Interviewer: The target is a helix-turn-helix transcriptional regulator from Staphylococcaceae, possibly a single domain of it: MKINNKELGQRIKYLRQMNGQTQTEFGQHFNAHKSLVSTWEKGICKPNAKRLIEIAEKFNVSRKWFLYGVGDENE

The starting binder is a nanobody, numbered sequentially along its chain: QVQLVESGGGLVQAGGSLRLSCAASGSISSIDNYGWYRQAPGKERELVAAIIGSDGSTYYADSVKGRFTISRDNAKNTVYLQMNSLKPEDTAVYYCAALNRRTGRFYWGQGTQVTVSS

Modelled complex:
């Protein structure tokens, strides 16, 4: 399976918005400036592997859904 | 499992009003974050309004501030979007979203079409 940067960016945006966070607040969890968070959400670039793991763990989402958009409620 | 069912969409003239409903069912005791998103053809799904946490803090997209109101009825497990002063650019499929903050799980409804004619 391949990561689609635009779709991943949308999921990052949904996680941030539905947790009531600004881009600044979201980025603070991962030592990222709001401008970098904006580039992630727009799909211009994706977070590196460490940050991807940190986001998934911080917000307790399945890695499979977060990275690829396929969900398993039991994972 | 959580199911979200939207209703209340339809065709309306510009300047008119609609009220959307989102009935939540299933394992919802841990869900206190809800939102309305919309998606027009060829566009990305965008947040319209959210109601977050037990205190019910609300957030709105700039394009709908003053016209739309999100609310919820906890007894009915239903979230509403009151849409007033509708414009043709509000035409979209509207989706209810829910986030279980404890598990991080996202849930989406199947959407309800809102069409605003000029």
């Amino acid at each position: 399976m391949k990561i689609n940067n635009k779709e991943l960016g949308q999921r990052i945006k949904y996680l941030r918005q539905m947790n009531g966070q600004t881009q600044t607040e979201f980025g603070q969890h991962f030592n990222a400036h709001k401008s970098l968070v904006s580039t992630w959400e727009k799909g211009i670039c994706k977070p590196n592997a460490k940050r991807l793991i940190e986001i998934a763990e911080k917000f307790n989402v399945s890695r499979k859904w977060f990275l690829y958009g396929v969900g398993d409620e039991n994972e | 499992q959580v199911q979200l069912v939207e209703s209340g969409g339809g065709l309306v003239q510009a300047g008119g009003s609609l009220r959307l409903s989102c009935a939540a069912s299933g394992s919802i005791s841990s869900i206190d974050n809800y939102g309305w998103y919309r998606q027009a053809p060829g566009k990305e799904r965008e947040l319209v309004a959210a109601i977050i946490g037990s205190d019910g803090s609300t957030y709105y997209a700039d394009s709908v501030k003053g016209r739309f109101t999100i609310s919820r009825d906890n007894a009915k497990n239903t979230v509403y979007l009151q849409m007033n002063s509708l414009k043709p650019e509000d035409t979209a499929v509207y989706y209810c979203a829910a986030l279980n903050r404890r598990t991080g799980r996202f849930y989406w409804g199947q959407g309800t079409q809102v069409t605003v004619s000029s």

Where do they meet?

Designer: Mainly along the target helix carrying Y14, L15, Q17 and M18, with further contacts at G20, N60, W65 and E73. The nanobody uses its CDR loops and framework residues Y37, L47 and W108. Every structure and change in binding here is predicted rather than measured. Each candidate is compared with the baseline, the best design so far.

Interviewer: In the binder's CDR3, T103 and G104 graze the target around N60, while F106 packs against Y14, L15, M18 and W65. Do T103Y, G104M and F106L improve recognition?

Designer: No, predicted recognition worsens. No reliable pose emerges, and no single substitution can be blamed.

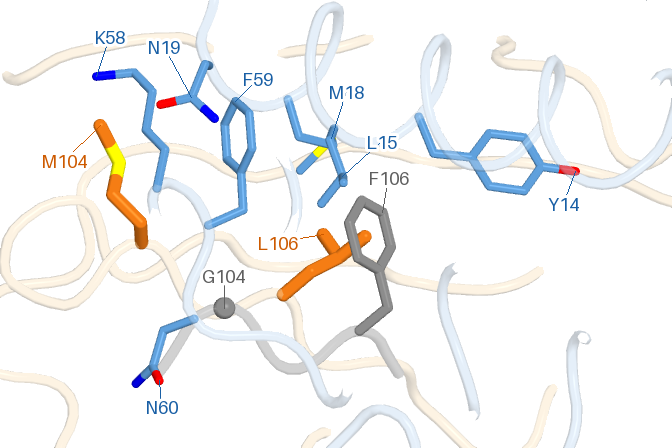
F106L and G104M near target Y14, M18 and N60, with old side chains gray, new ones orange and target residues blue. These views use one predicted model apiece and draw its polar contacts as dashes; the text follows the consensus of the predictions, so the two can differ.

Interviewer: CDR1's N33 hydrogen-bonds to the target's M18 backbone. With N33R, plus T103S beside target N60, is the complex more or less stable?

Designer: Less stable, by prediction, with an uncertain pose. Arginine may be too long to reproduce asparagine's bond.

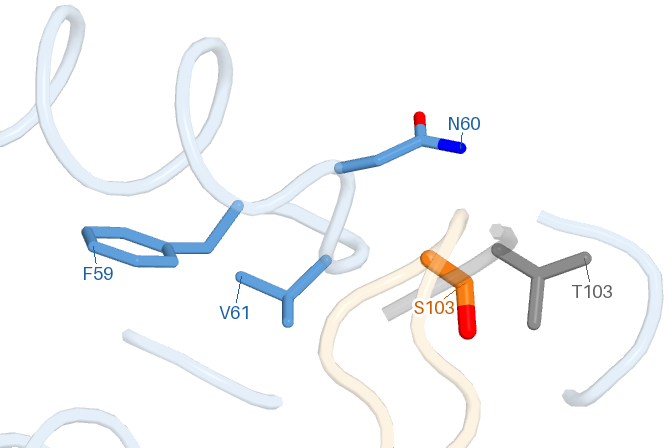
T103S, overlaid on the baseline pose, near target F59, N60 and V61.

Interviewer: Binder Y59, in CDR2, rests on target G20, and CDR3's R101 brushes N19. Should I expect Y59F and R101Y, with N33L at the M18 contact, to boost binding?

Designer: No, expect a steep decline. The model cannot place this candidate confidently. Leucine's side chain cannot hydrogen-bond, which may contribute.

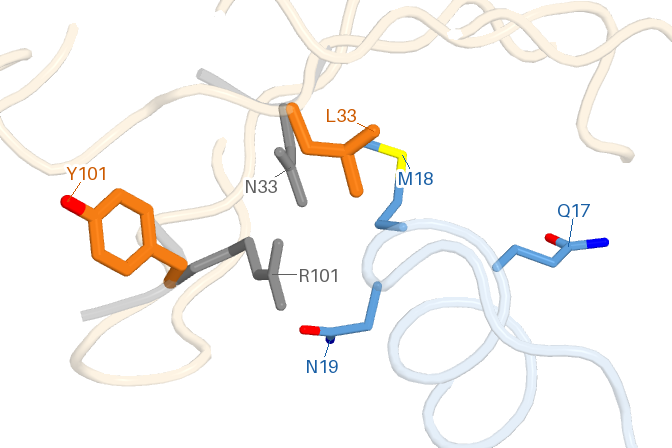
R101Y and N33L, overlaid on the baseline pose, near target Q17, M18 and N19.

Interviewer: Binder N33 and CDR3's L99 both contact target M18, and G104 lies by N60. Do N33F, L99A and G104D improve recognition?

Designer: No, predicted recognition is far worse, with no dependable pose. Giving up both a hydrogen bond and packing at M18 could be costly.

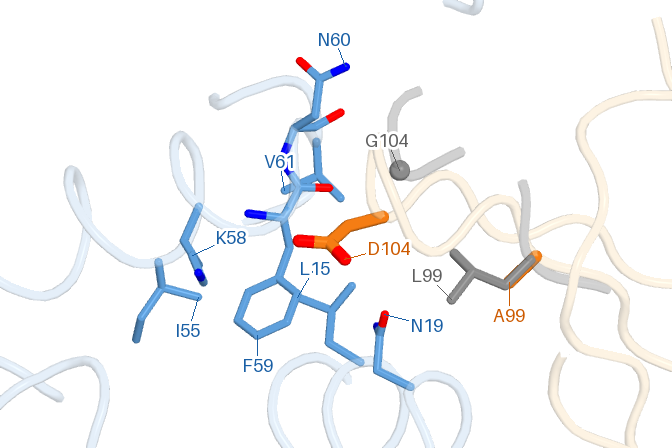
G104D and L99A, overlaid on the baseline pose, near target L15, N19 and N60.

Interviewer: CDR1's G35 skims target M18, G104 skims N60, and CDR3's R105 leans on E73. What do G35Y, G104I and R105H do to the complex's stability?

Designer: It is predicted to fall sharply, and the pose is unresolved. The glycine positions may lack room for bulky side chains.

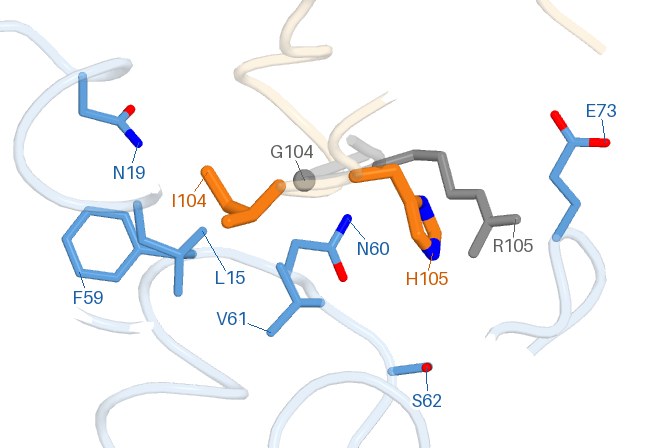
G104I and R105H, overlaid on the baseline pose, near target N60, V61 and E73.

Interviewer: Would R101N and G104L, at light contacts, boost binding alongside F106S, where the binder's ring meets target Y14 and W65?

Designer: No, expect a large decline, without a trustworthy pose. Small, polar serine probably covers that hydrophobic patch poorly.

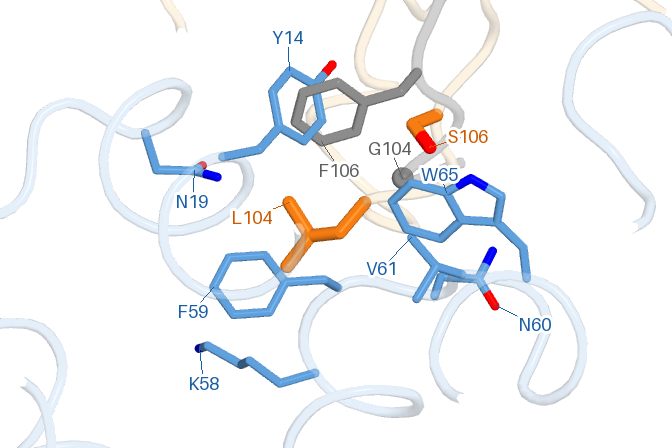
F106S and G104L near target Y14, N60 and W65.

Interviewer: Do Y59W, over target G20, and G104E, beside F59 through V61, improve recognition?

Designer: No, computed recognition drops greatly, and no convincing pose appears. Both add bulk, so crowding is possible at either position.

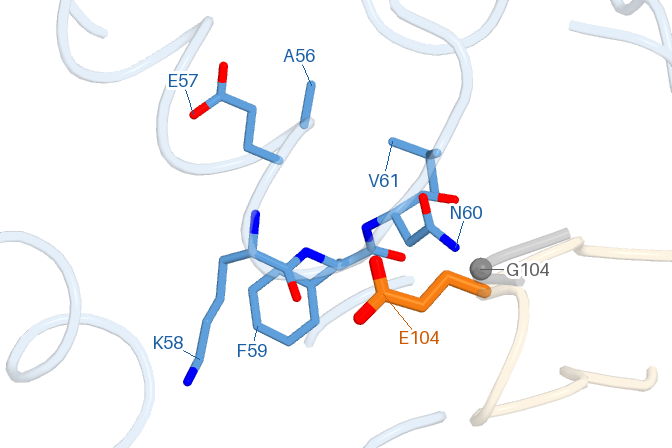
G104E, overlaid on the baseline pose, near target F59, N60 and V61.

Interviewer: CDR1's Y34 only grazes target M18. With Y34F, R105L at the E73 contact and F106V at the hydrophobic patch, is the complex more or less stable?

Designer: Much less stable, the model suggests. With the pose in doubt, contacts cannot explain why.

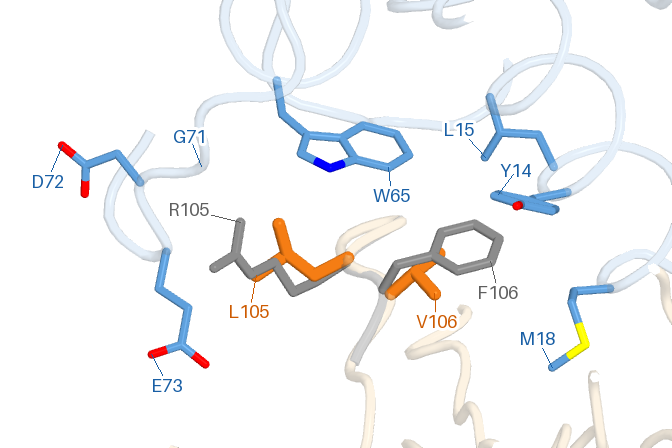
F106V and R105L, overlaid on the baseline pose, near target Y14, W65 and E73.

Interviewer: Should I expect a boost from Y59N over target G20, T103A by N60 and F106Y at that same patch?

Designer: Yes, a large boost is predicted, and this becomes the baseline. The pose shifts. Binder Y106 packs on Y14, L15, V61 and E73, hydrogen-bonds to N19 and the F59 backbone, and uses its own backbone to bond N74. A103's backbone bonds N60 as R102's lets go, and N59 has no steady contact. Binder E44 reaches Q10, I52 moves from M18 to G20, and R105 trades E73 for N74. Tyrosine plausibly helps by adding a hydroxyl to the ring, but its effect is not isolated.

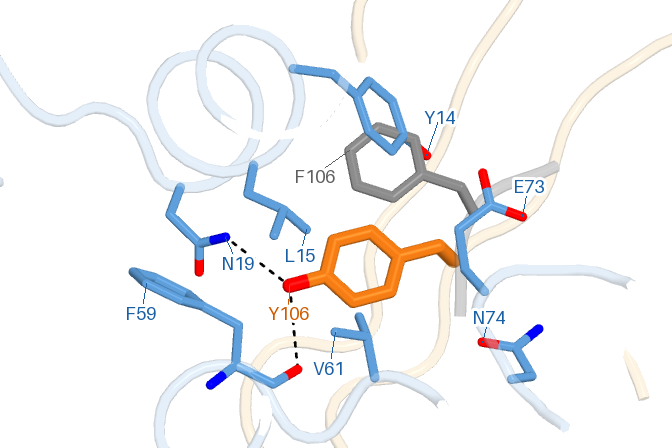
F106Y among target Y14, L15, N19, F59, V61, E73 and N74.

Interviewer: From there, do N33E at the target's M18 backbone, R101V by N19 and Y106D, replacing that well-connected tyrosine, improve recognition?

Designer: No, predicted recognition is much poorer, with no reliable pose. Aspartate probably puts charge against hydrophobic residues, and glutamate cannot ordinarily donate a hydrogen bond to a backbone carbonyl.

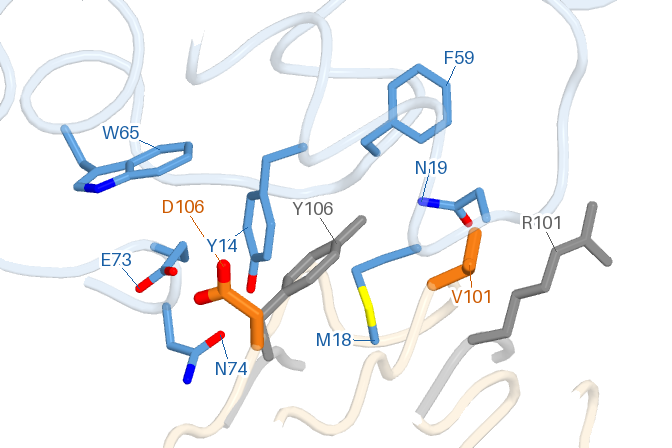
Y106D and R101V, overlaid on the baseline pose, near target Y14, N19 and W65.

Interviewer: CDR3's A98 brushes target M18, R105 bonds the N74 backbone, and Y106 packs by Y14. How stable is the complex with A98W, R105Q and Y106S?

Designer: Far less stable in the prediction, and the placement is uncertain. Serine keeps a hydroxyl but presumably lacks tyrosine's reach and packing surface.

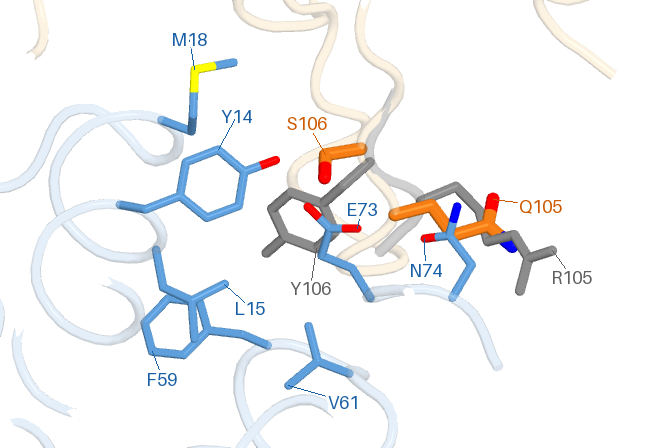
Y106S and R105Q, overlaid on the baseline pose, near target Y14, F59 and N74.

Interviewer: Would Y34F, at the edge of target M18, boost binding together with Y106V, replacing the ring against Y14 and L15?

Designer: No, expect a decline. In a shifted pose, binder V106 packs on M18 and W65, while F34 still only grazes M18. Binder N33 and I52 gain contact with N19, and G104 bonds S62 backbone to backbone, but the Q10 and G20 contacts go. The gains apparently fall short of the losses, including tyrosine's bonds.

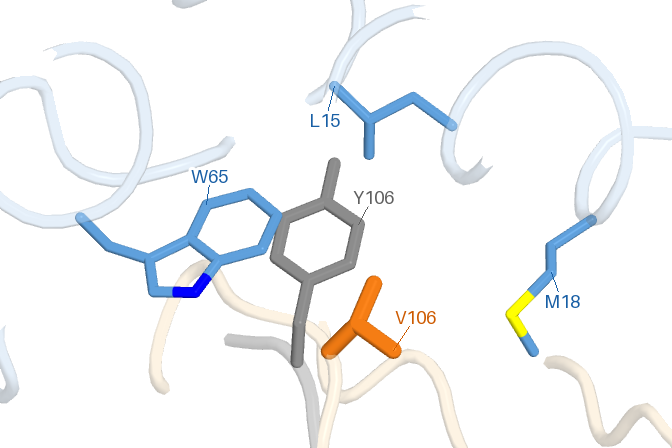
Y106V near target L15, M18 and W65, with the old binder overlaid on the new pose.

Interviewer: CDR3's A97 packs on target M18, and R101 brushes N19. Do A97V and R101N improve recognition?

Designer: No, predicted recognition worsens greatly. Both positions keep their contacts, but binder Y37 loses its hydrogen bond to Q17, and Y106 its bond to the F59 backbone. The larger valine may nudge the surfaces out of alignment, though R101N could contribute.

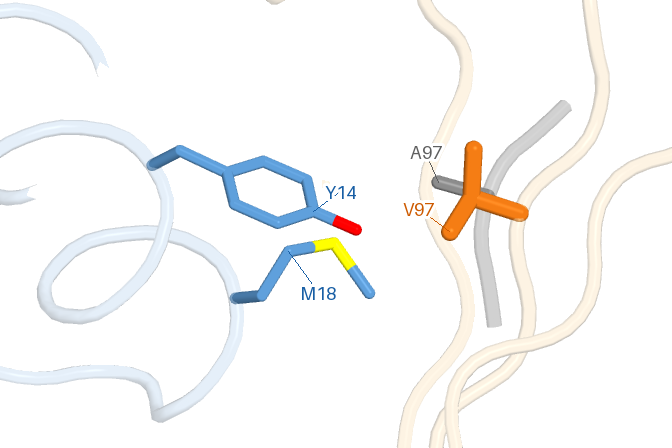
A97V beside target Y14 and M18.

Interviewer: CDR2's I52 rests on target G20, and Y106 has its mix of packing and hydrogen bonds. With I52Q and Y106I, is the complex more or less stable?

Designer: More stable, by prediction, making this the baseline. The pose shifts: binder Q52 bonds the M18 backbone and packs on N19, while I106 packs on Y14 and W65. Binder N33 gains a bond to N19, G104 pairs with the S62 backbone, and R105 settles on W65. E44 leaves Q10, and L99 loosens from M18. Glutamine's amide seems suited to the exposed backbone at the helix end, and isoleucine to the aromatic patch, though neither earns the credit alone.

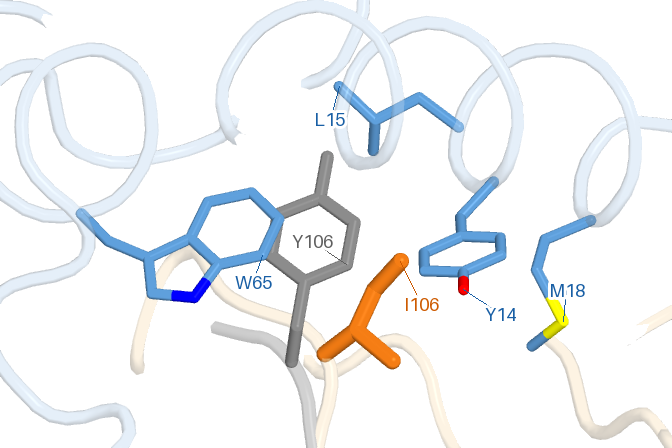
Y106I near target Y14, L15, M18 and W65, with the old binder overlaid on the new pose.

Interviewer: Binder G35 skims target M18, while R105 and I106 both lean on W65. Should I expect a boost from G35S, R105K and I106P?

Designer: No, expect a large decline, with no firm pose. Proline may distort CDR3, and lysine lacks arginine's flat group for stacking.

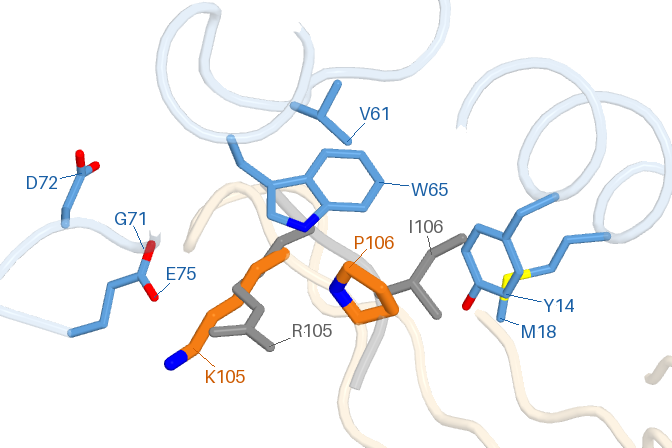
R105K and I106P near target Y14, V61 and W65.

Interviewer: Binder R101 now grazes target N60, and G104 bonds the S62 backbone. Do R101W and G104D improve recognition?

Designer: No, modelled recognition is far worse and the pose unreliable. A side chain at 104 could obstruct the close backbone approach.

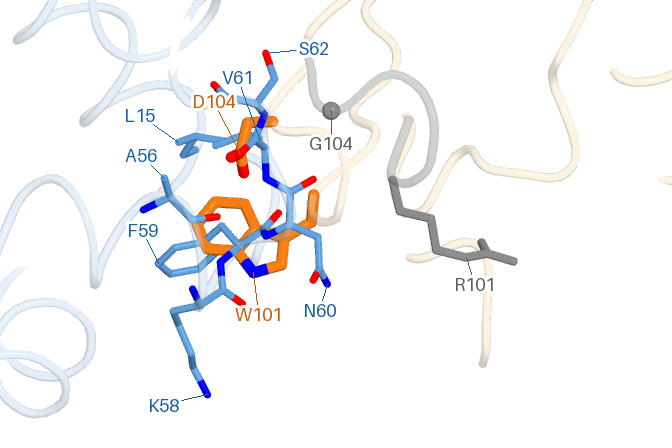
G104D and R101W, overlaid on the baseline pose, near target N60, V61 and S62.

Interviewer: Binder Y34 and CDR2's A50 lightly touch target M18, and A50 also Q17. Do Y34R and A50K make the complex more or less stable?

Designer: Much less stable, as predicted, with no credible pose. Long, charged side chains may be hard to accommodate near the methionine.

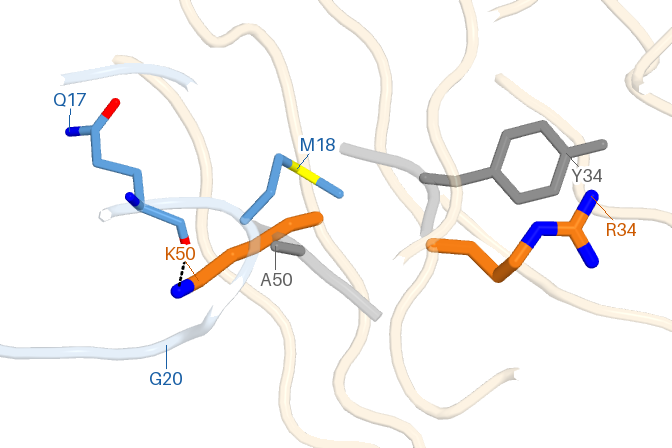
A50K and Y34R near target Q17, M18 and G20.

Interviewer: Binder L99 now just brushes target L15, M18, N19 and V61. Would L99S boost binding, with G104V at the S62 contact?

Designer: No, expect a steep decline, with the pose unsettled. Every candidate replacing G104 fares worse, which suggests glycine matters, although each carries other substitutions too.

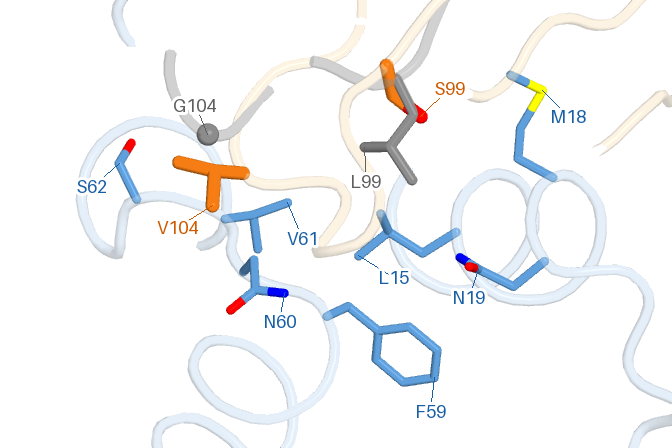
G104V and L99S, overlaid on the baseline pose, near target M18, V61 and S62.

Interviewer: Which design is best overall?

Designer: The one carrying I52Q, Y59N, T103A and F106I, with a confidently modelled interface and far better predicted binding than the start: QVQLVESGGGLVQAGGSLRLSCAASGSISSIDNYGWYRQAPGKERELVAAIQGSDGSTNYADSVKGRFTISRDNAKNTVYLQMNSLKPEDTAVYYCAALNRRAGRIYWGQGTQVTVSS

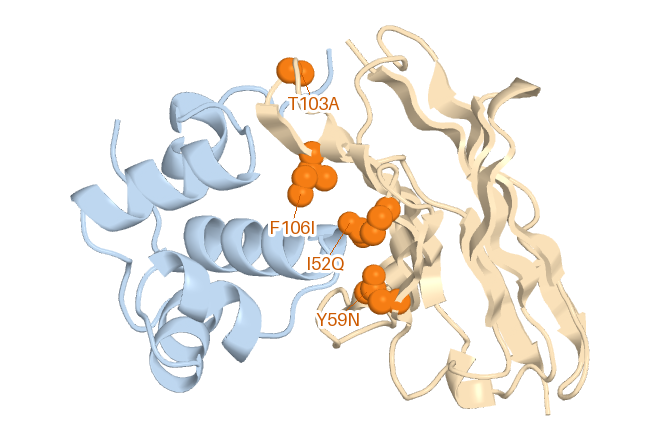
The final complex, target pale blue and binder pale orange, with side chains that differ from the start as orange spheres.

Interviewer: What does this target want from a binder?

Designer: The predictions favor hydrophobic cover for target Y14, M18 and W65, supplied by binder Y37, A97, I106 and W108, with R105 lying on W65. Position 106 does well with isoleucine or tyrosine, depending on its partners and the pose. They favor amides at binder 33 and 52 for the M18 backbone and N19, and glycine at 104 against S62. From the framework, Y37 bonds Q17, L47 packs on it, and E44 forms a salt bridge with K13.

They disfavor serine, aspartate or proline at 106, replacing N33 or G104, and added bulk at 35, 50, 97 or 98 near M18. Those cautions all come from combined substitutions, so each remains an inference.